# Designing a minibinder for a Comamonas phage tail assembly protein

The target is a phage tail assembly protein from Comamonas.

Target sequence: MQTAEQTKQTTAAHTRKSASVTLVQPVVRAGQTIGQVQILKPSVGDLRGLLLVEVLNMKVDALAKLLPRVTVPNLMEAEIFQMDTVDLVSMATEAAIFLTGATVPTESE

Starting minibinder: SRAARRAMRRILRRLFRYNPELRRRFLRRHGREPSSPVEFLKSLTTDELKELVKSMAEQGAEDSLFFVAAKKIIEKREAAEAQ

All structures here are computed models, and the binding outcomes are predictions drawn from them, not measurements.

## Design 1: R2L and F66L

With R2L and F66L, the binder is far inferior to the start by the score. Its Arg2 has no stable contact, whereas Phe66 rests against target Met58. Losing that ring may matter, but the variant cannot be placed reliably, so the start remains the working design.

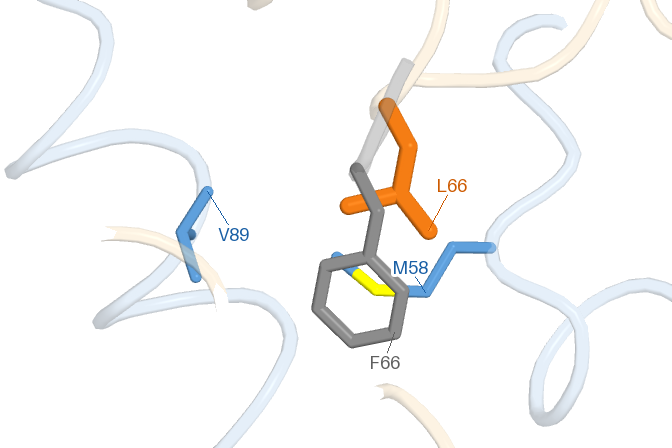
F66L beside target Met58 and Val89, with the old side chain gray, the new one orange and target residues blue. Only one of the repeated predictions is pictured each time, with dashes for its possible hydrogen bonds; some don't hold up in repeat predictions, and the text doesn't count them.

## Design 2: A3P and R10L

A3P with R10L is superior by the score and becomes the working design. Neither residue at binder position 3 holds a contact. Arg10 only grazes target Thr100, while Leu10 settles against it, plausibly favoring the threonine's methyl group, though the substitutions are not tested separately.

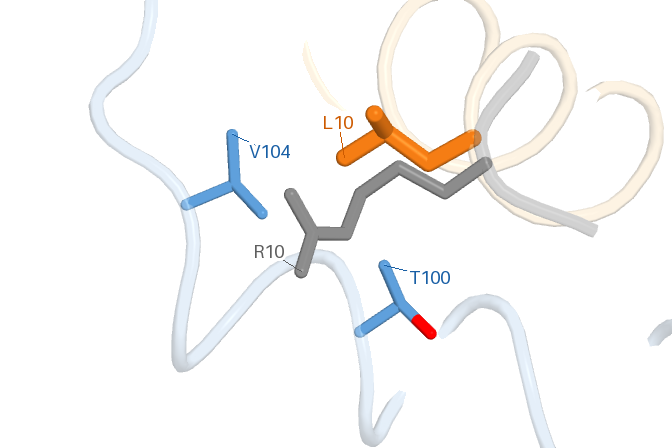
R10L with target Thr100 and Val104.

## Design 3: M8A

M8A alone is inferior by the score. Met8, in the binder's first helix, lies against target Thr93; alanine loses that contact and merely brushes target Ile97. The position seems to need a longer side chain, and methionine stays.

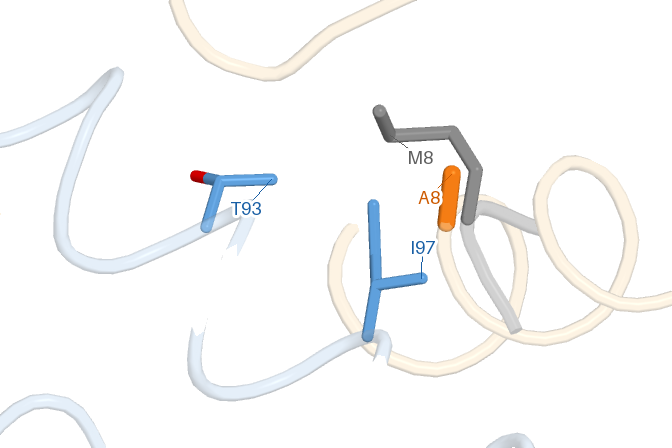
M8A with target Thr93 and Ile97.

## Design 4: I11K and D63N

By the score, I11K plus D63N is far inferior, and no dependable complex emerges. Binder Ile11 normally covers target Ala96 and Ile97, and binder Asp63 forms a salt bridge with target Lys59. Putting charge on a nonpolar patch and neutralizing the bridge could each hurt.

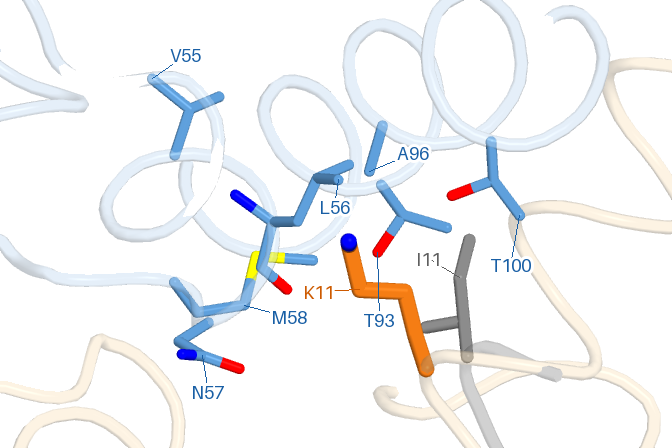
I11K, laid onto the earlier design's pose, with target residues including Leu56, Met58, Thr93 and Ala96.

## Design 5: R2S and L65F

R2S and L65F together are far inferior by the score. Binder position 2 stays unengaged. Leu65, in the binder's fifth helix, nestles among target Val60, Leu63, Leu88 and Val89. Phenylalanine keeps the backbone hydrogen bond to target Met58 and now leans on that residue, but gives up Val89, suggesting a poorer fit for the ring.

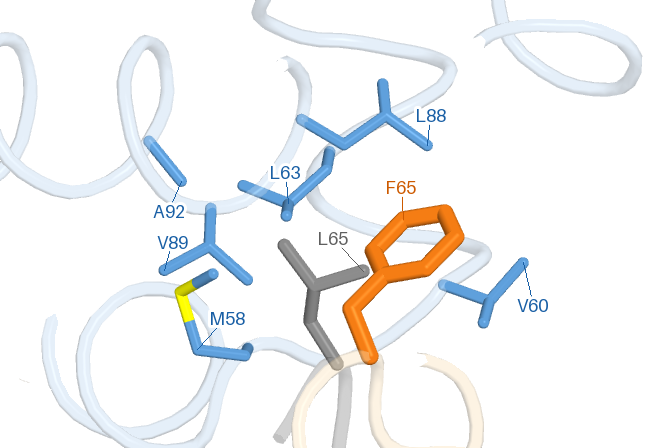
L65F among target Met58, Val60, Leu63, Leu88, Val89 and Ala92.

## Design 6: R2F and D63E

Combining R2F with D63E leaves the score about level, and the working design stands. Binder Phe2 finds no lasting partner. In the binder's loop, Glu63 preserves both the salt bridge to target Lys59 and the backbone hydrogen bond to target Val60, so either acid appears to serve.

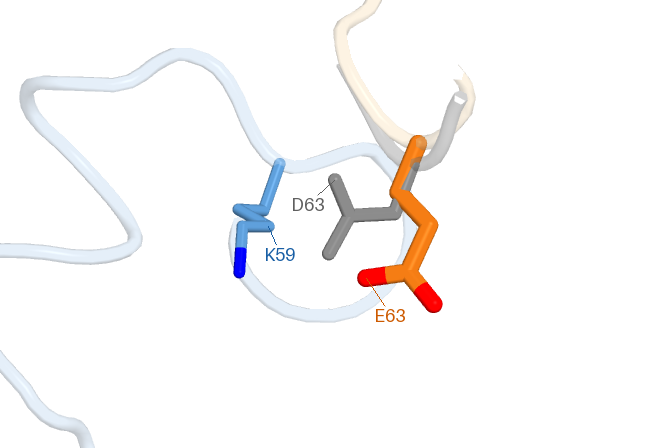
D63E next to target Lys59.

## Design 7: P3R and R14I

The pair P3R and R14I is inferior by the score. Binder Arg3 newly reaches target Gly101, and Ile14, like the arginine it replaces, only skims target Leu56 and Asn57. However, binder Arg6 and Ala7 lose their contacts with target Val104 and Thr100, which may reflect a shifted first helix.

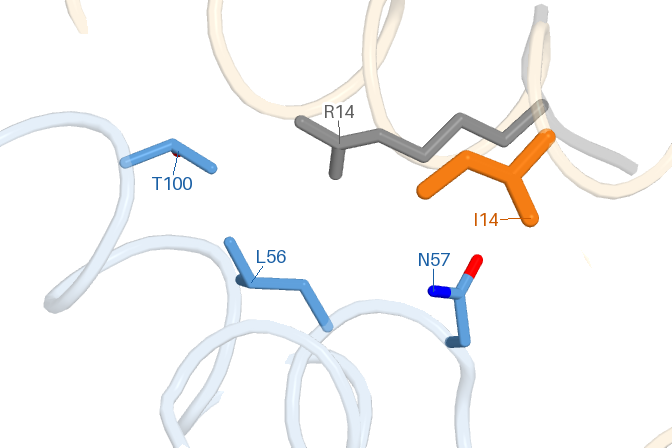
R14I near target Leu56, Asn57 and Thr100.

## Design 8: P37G

On its own, P37G is far inferior by the score. Pro37, in the binder's third helix, sits against target Thr93, and glycine holds no contact there. Binder Ile11 also trades target Ala96 for Met58. Proline probably supplies both a nonpolar surface and backbone rigidity.

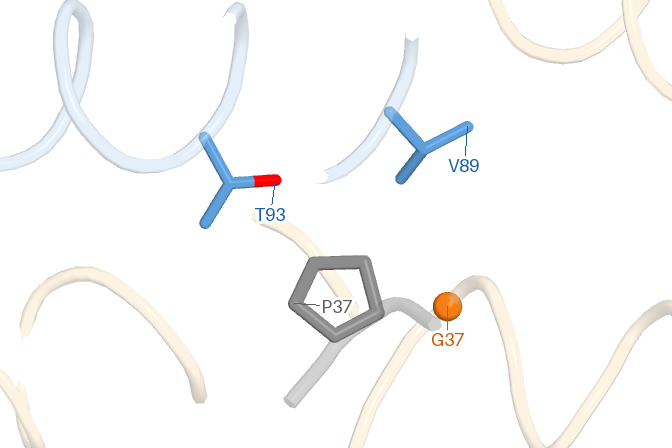
P37G with target Val89 and Thr93.

## Design 9: P3A and I11V

P3A with I11V is superior by the score, and both are carried forward. Binder position 3 remains free, and Val11 retains target Ala96 and Ile97. Binder Met8 gains target Ile97, Phe66 gains target Val89, and Arg14 now lies against target Leu56 while hydrogen bonding to Thr100. The smaller valine may let the helix seat better, though its effect is not isolated.

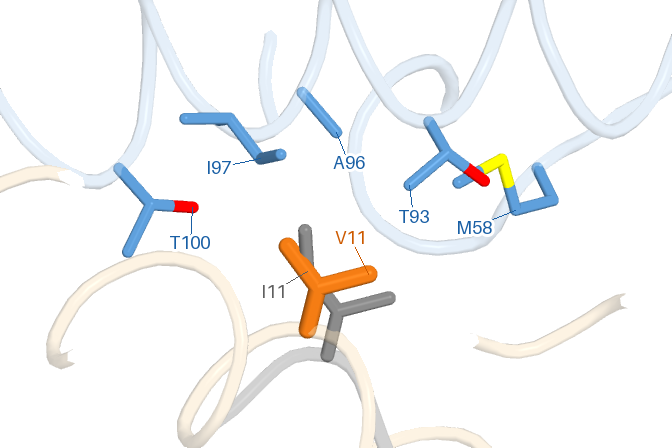
I11V with target Met58, Thr93, Ala96, Ile97 and Thr100.

## Design 10: L10M and V11Q

The score rates L10M with V11Q far inferior. Binder Met10 lets go of target Thr100, while Gln11 leaves target Ala96 and Ile97 for Met58 and a hydrogen bond to the Leu56 backbone. Binder Ala7 and Met8 lose target Ile97 too. New polar contacts apparently cannot repay the lost hydrophobic ones.

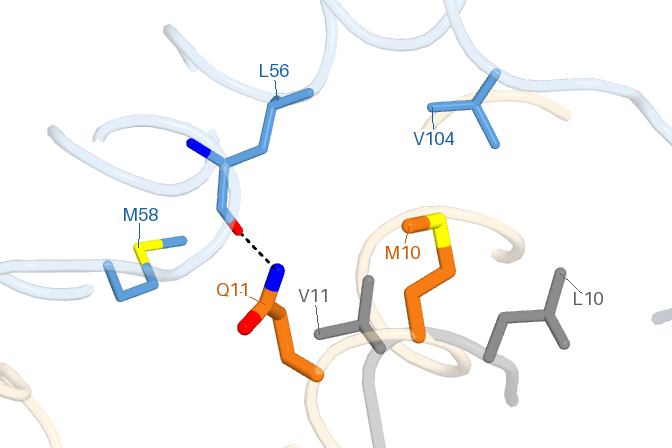
V11Q and L10M with target Leu56, Met58 and Val104, the old binder laid onto the new pose.

## Design 11: R14K and F66N

A binder carrying R14K and F66N is far inferior by the score. Its Lys14 loses arginine's contacts with target Leu56 and Thr100, and Asn66 hardly reaches target Met58 and Val89. A small amide is a poor match for that greasy pair, but either substitution could contribute.

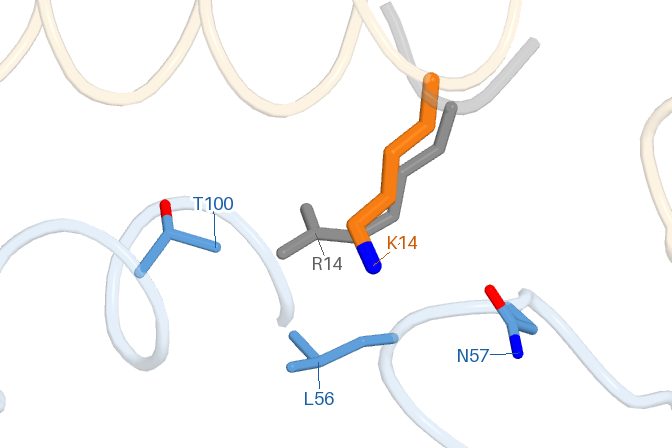
R14K near target Leu56, Asn57 and Thr100.

## Design 12: A4V and R14Y

A4V plus R14Y also comes out far inferior by the score. Binder position 4 stays at the fringe of target Ile97. Tyr14 lies against target Asn57 instead of Leu56 and Thr100, and binder Ala7, Met8 and Val11 each shed a contact, as though the helix were displaced.

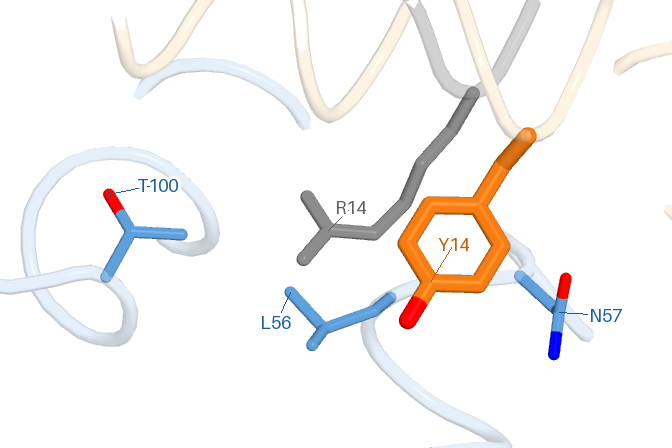
R14Y near target Leu56, Asn57 and Thr100.

## Design 13: R14I

Tested alone, R14I is far inferior by the score. Isoleucine cannot replace the binder arginine's hydrogen bond to target Thr100 and only grazes target Leu56 and Asn57; binder Ala7 loses Thr100 as well. Reach and a polar tip both seem useful here.

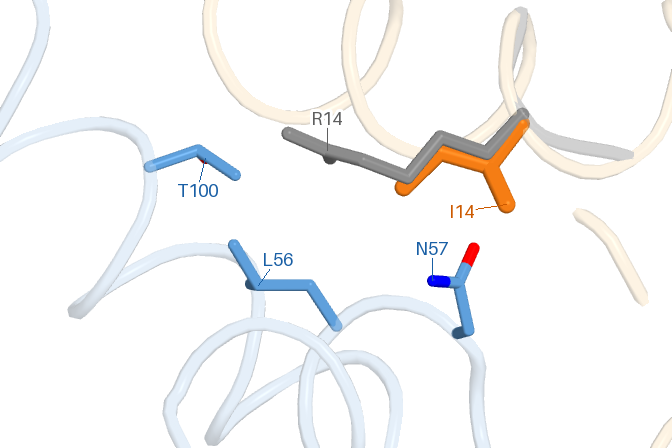
R14I with target Leu56, Asn57 and Thr100.

## Design 14: V11I and K42N

Pairing V11I with K42N proves far inferior by the score. Binder Ile11 still covers target Ala96 and Ile97, but the Met8 and Arg14 contacts that arrived with valine disappear. In the binder's third helix, Asn42 scarcely reaches target Val86, which lysine's long aliphatic stem had covered. The cost cannot be divided between them.

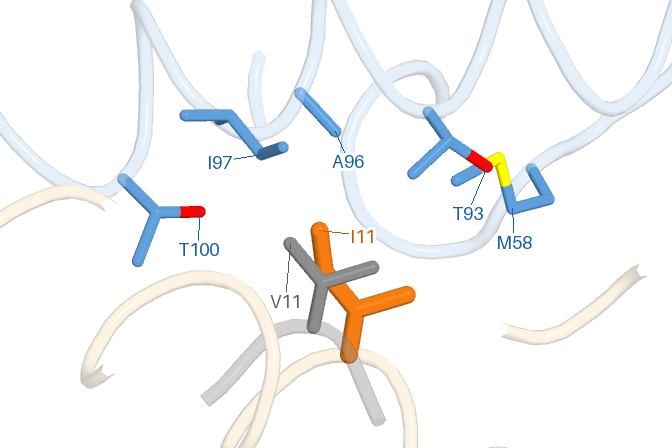
V11I with target Met58, Thr93, Ala96, Ile97 and Thr100.

## Design 15: R14K and A69L

R14K with A69L is roughly equivalent by the score and is not adopted. Binder Lys14 keeps target Leu56 but lacks the Thr100 hydrogen bond. Leu69 spreads over target Thr85, Val86 and Val89, where alanine makes only marginal contact. A gain may offset a loss, or both substitutions may be neutral.

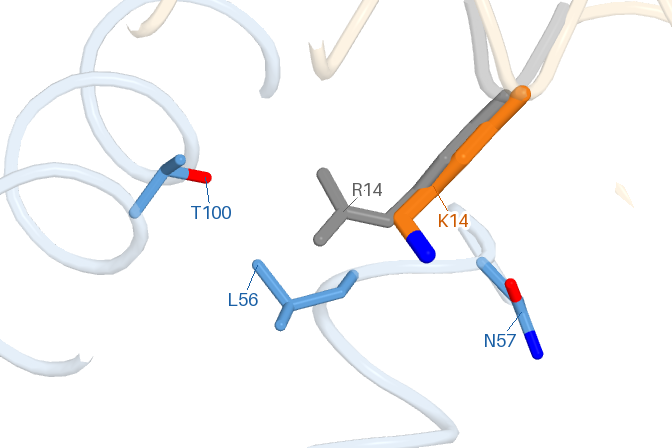
R14K with target Leu56, Asn57 and Thr100.

## Design 16: R17L and D63H

By the score, R17L with D63H is inferior. Binder position 17 holds no contact before or after. Binder His63 still meets target Lys59 and keeps the backbone bond to target Val60, but the salt bridge is gone, which is the likeliest cost.

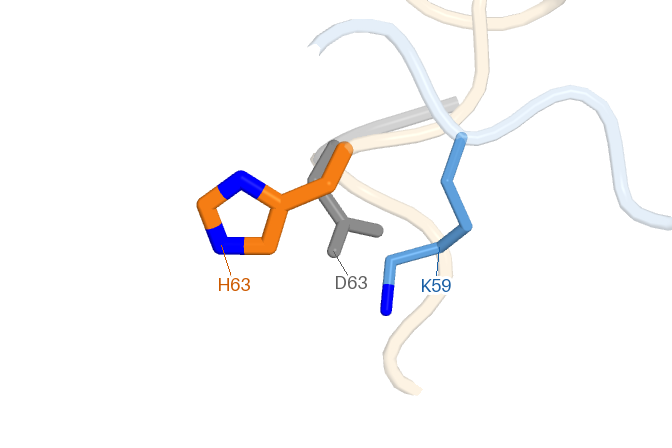
D63H next to target Lys59.

## Design 17: L10Q and D63N

L10Q and D63N yield a design that is inferior by the score. Binder Gln10 still rests on target Thr100, although it is more polar than leucine. Binder Asn63 keeps aspartate's shape and backbone bond without the salt bridge to target Lys59, again suggesting that charge matters.

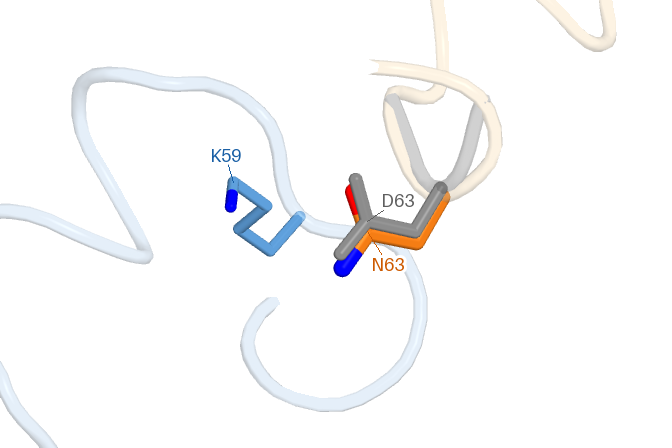
D63N next to target Lys59.

## Design 18: R14Q and D63Q

With R14Q and D63Q, the result is far inferior by the score. Binder Gln14 bonds to the target's Leu56 backbone and meets Asn57, but loses Thr100. Binder Gln63 keeps only its backbone bond to target Val60, and Phe66 loses target Val89. Removing the two charges plausibly weakens predicted binding at both sites.

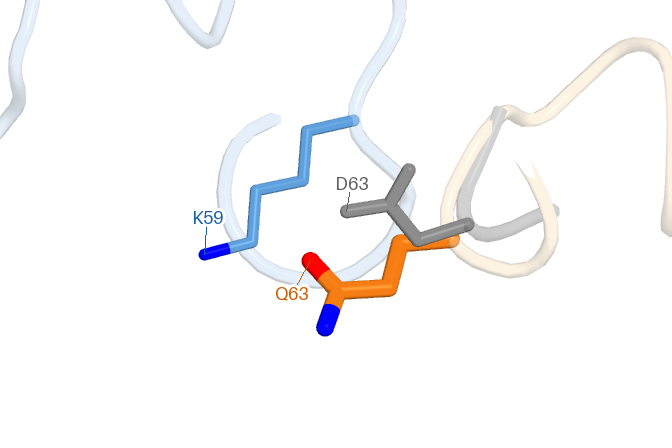
D63Q next to target Lys59.

## Design 19: A7G

A7G alone is superior by the score and becomes the working design. Binder Ala7 presses against target Ile97 and Thr100, whereas glycine only brushes them. Less contact does not explain the gain, especially as glycine usually destabilizes helices; perhaps removing the methyl group relieves crowding.

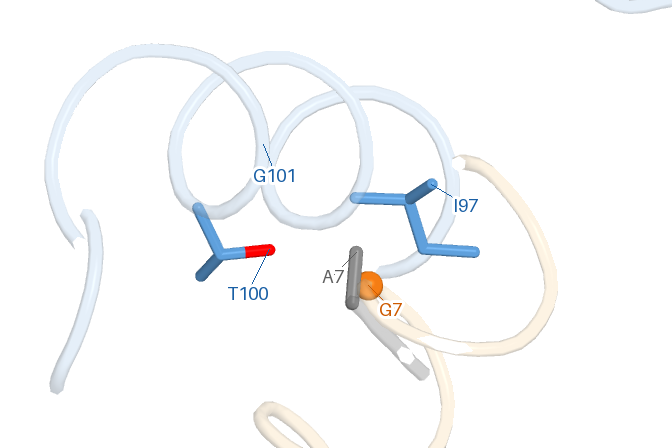
A7G with target Ile97, Thr100 and Gly101.

## What this target wants from a binder

Design 19 is the best overall, far superior to the start by the score, with a confidently predicted interface. It carries A7G, R10L and I11V, position 3 having returned to alanine.

Final sequence: SRAARRGMRLVLRRLFRYNPELRRRFLRRHGREPSSPVEFLKSLTTDELKELVKSMAEQGAEDSLFFVAAKKIIEKREAAEAQ

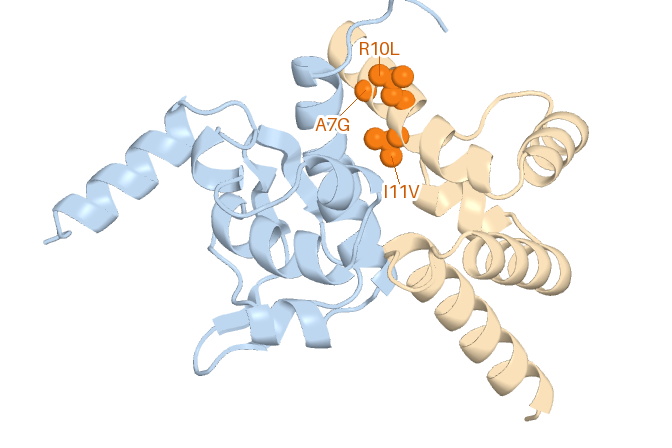
The whole final complex, with the target pale blue, the binder pale orange and side chains that differ from the start as orange spheres.

The predictions favor a close-fitting, nonpolar first helix against the target's Thr93, Ala96, Ile97 and Thr100. On the binder, that means glycine at 7, leucine at 10, methionine's reach at 8 and compact valine at 11. Position 14 favors arginine, which in the final model lies against target Leu56 and hydrogen bonds to Asn57; lysine holds level only alongside A69L.

Binder Pro37 meets target Thr93, while Val38 and Lys42 cover target Val86. Binder Leu65 fills the hydrophobic patch around target Val60 and Leu88, and Phe66 spans target Met58 and Val89. The backbones of binder residues 63 and 65 hydrogen bond to the target loop region, with an acid at 63 favored opposite target Lys59.

The predictions argue most directly against alanine at binder position 8, isoleucine at 14 and glycine at 37. With less certainty, since these come in paired substitutions, they also disfavor polar residues at 11, an uncharged residue at 63, a ring at 65 and smaller side chains at 42 or 66.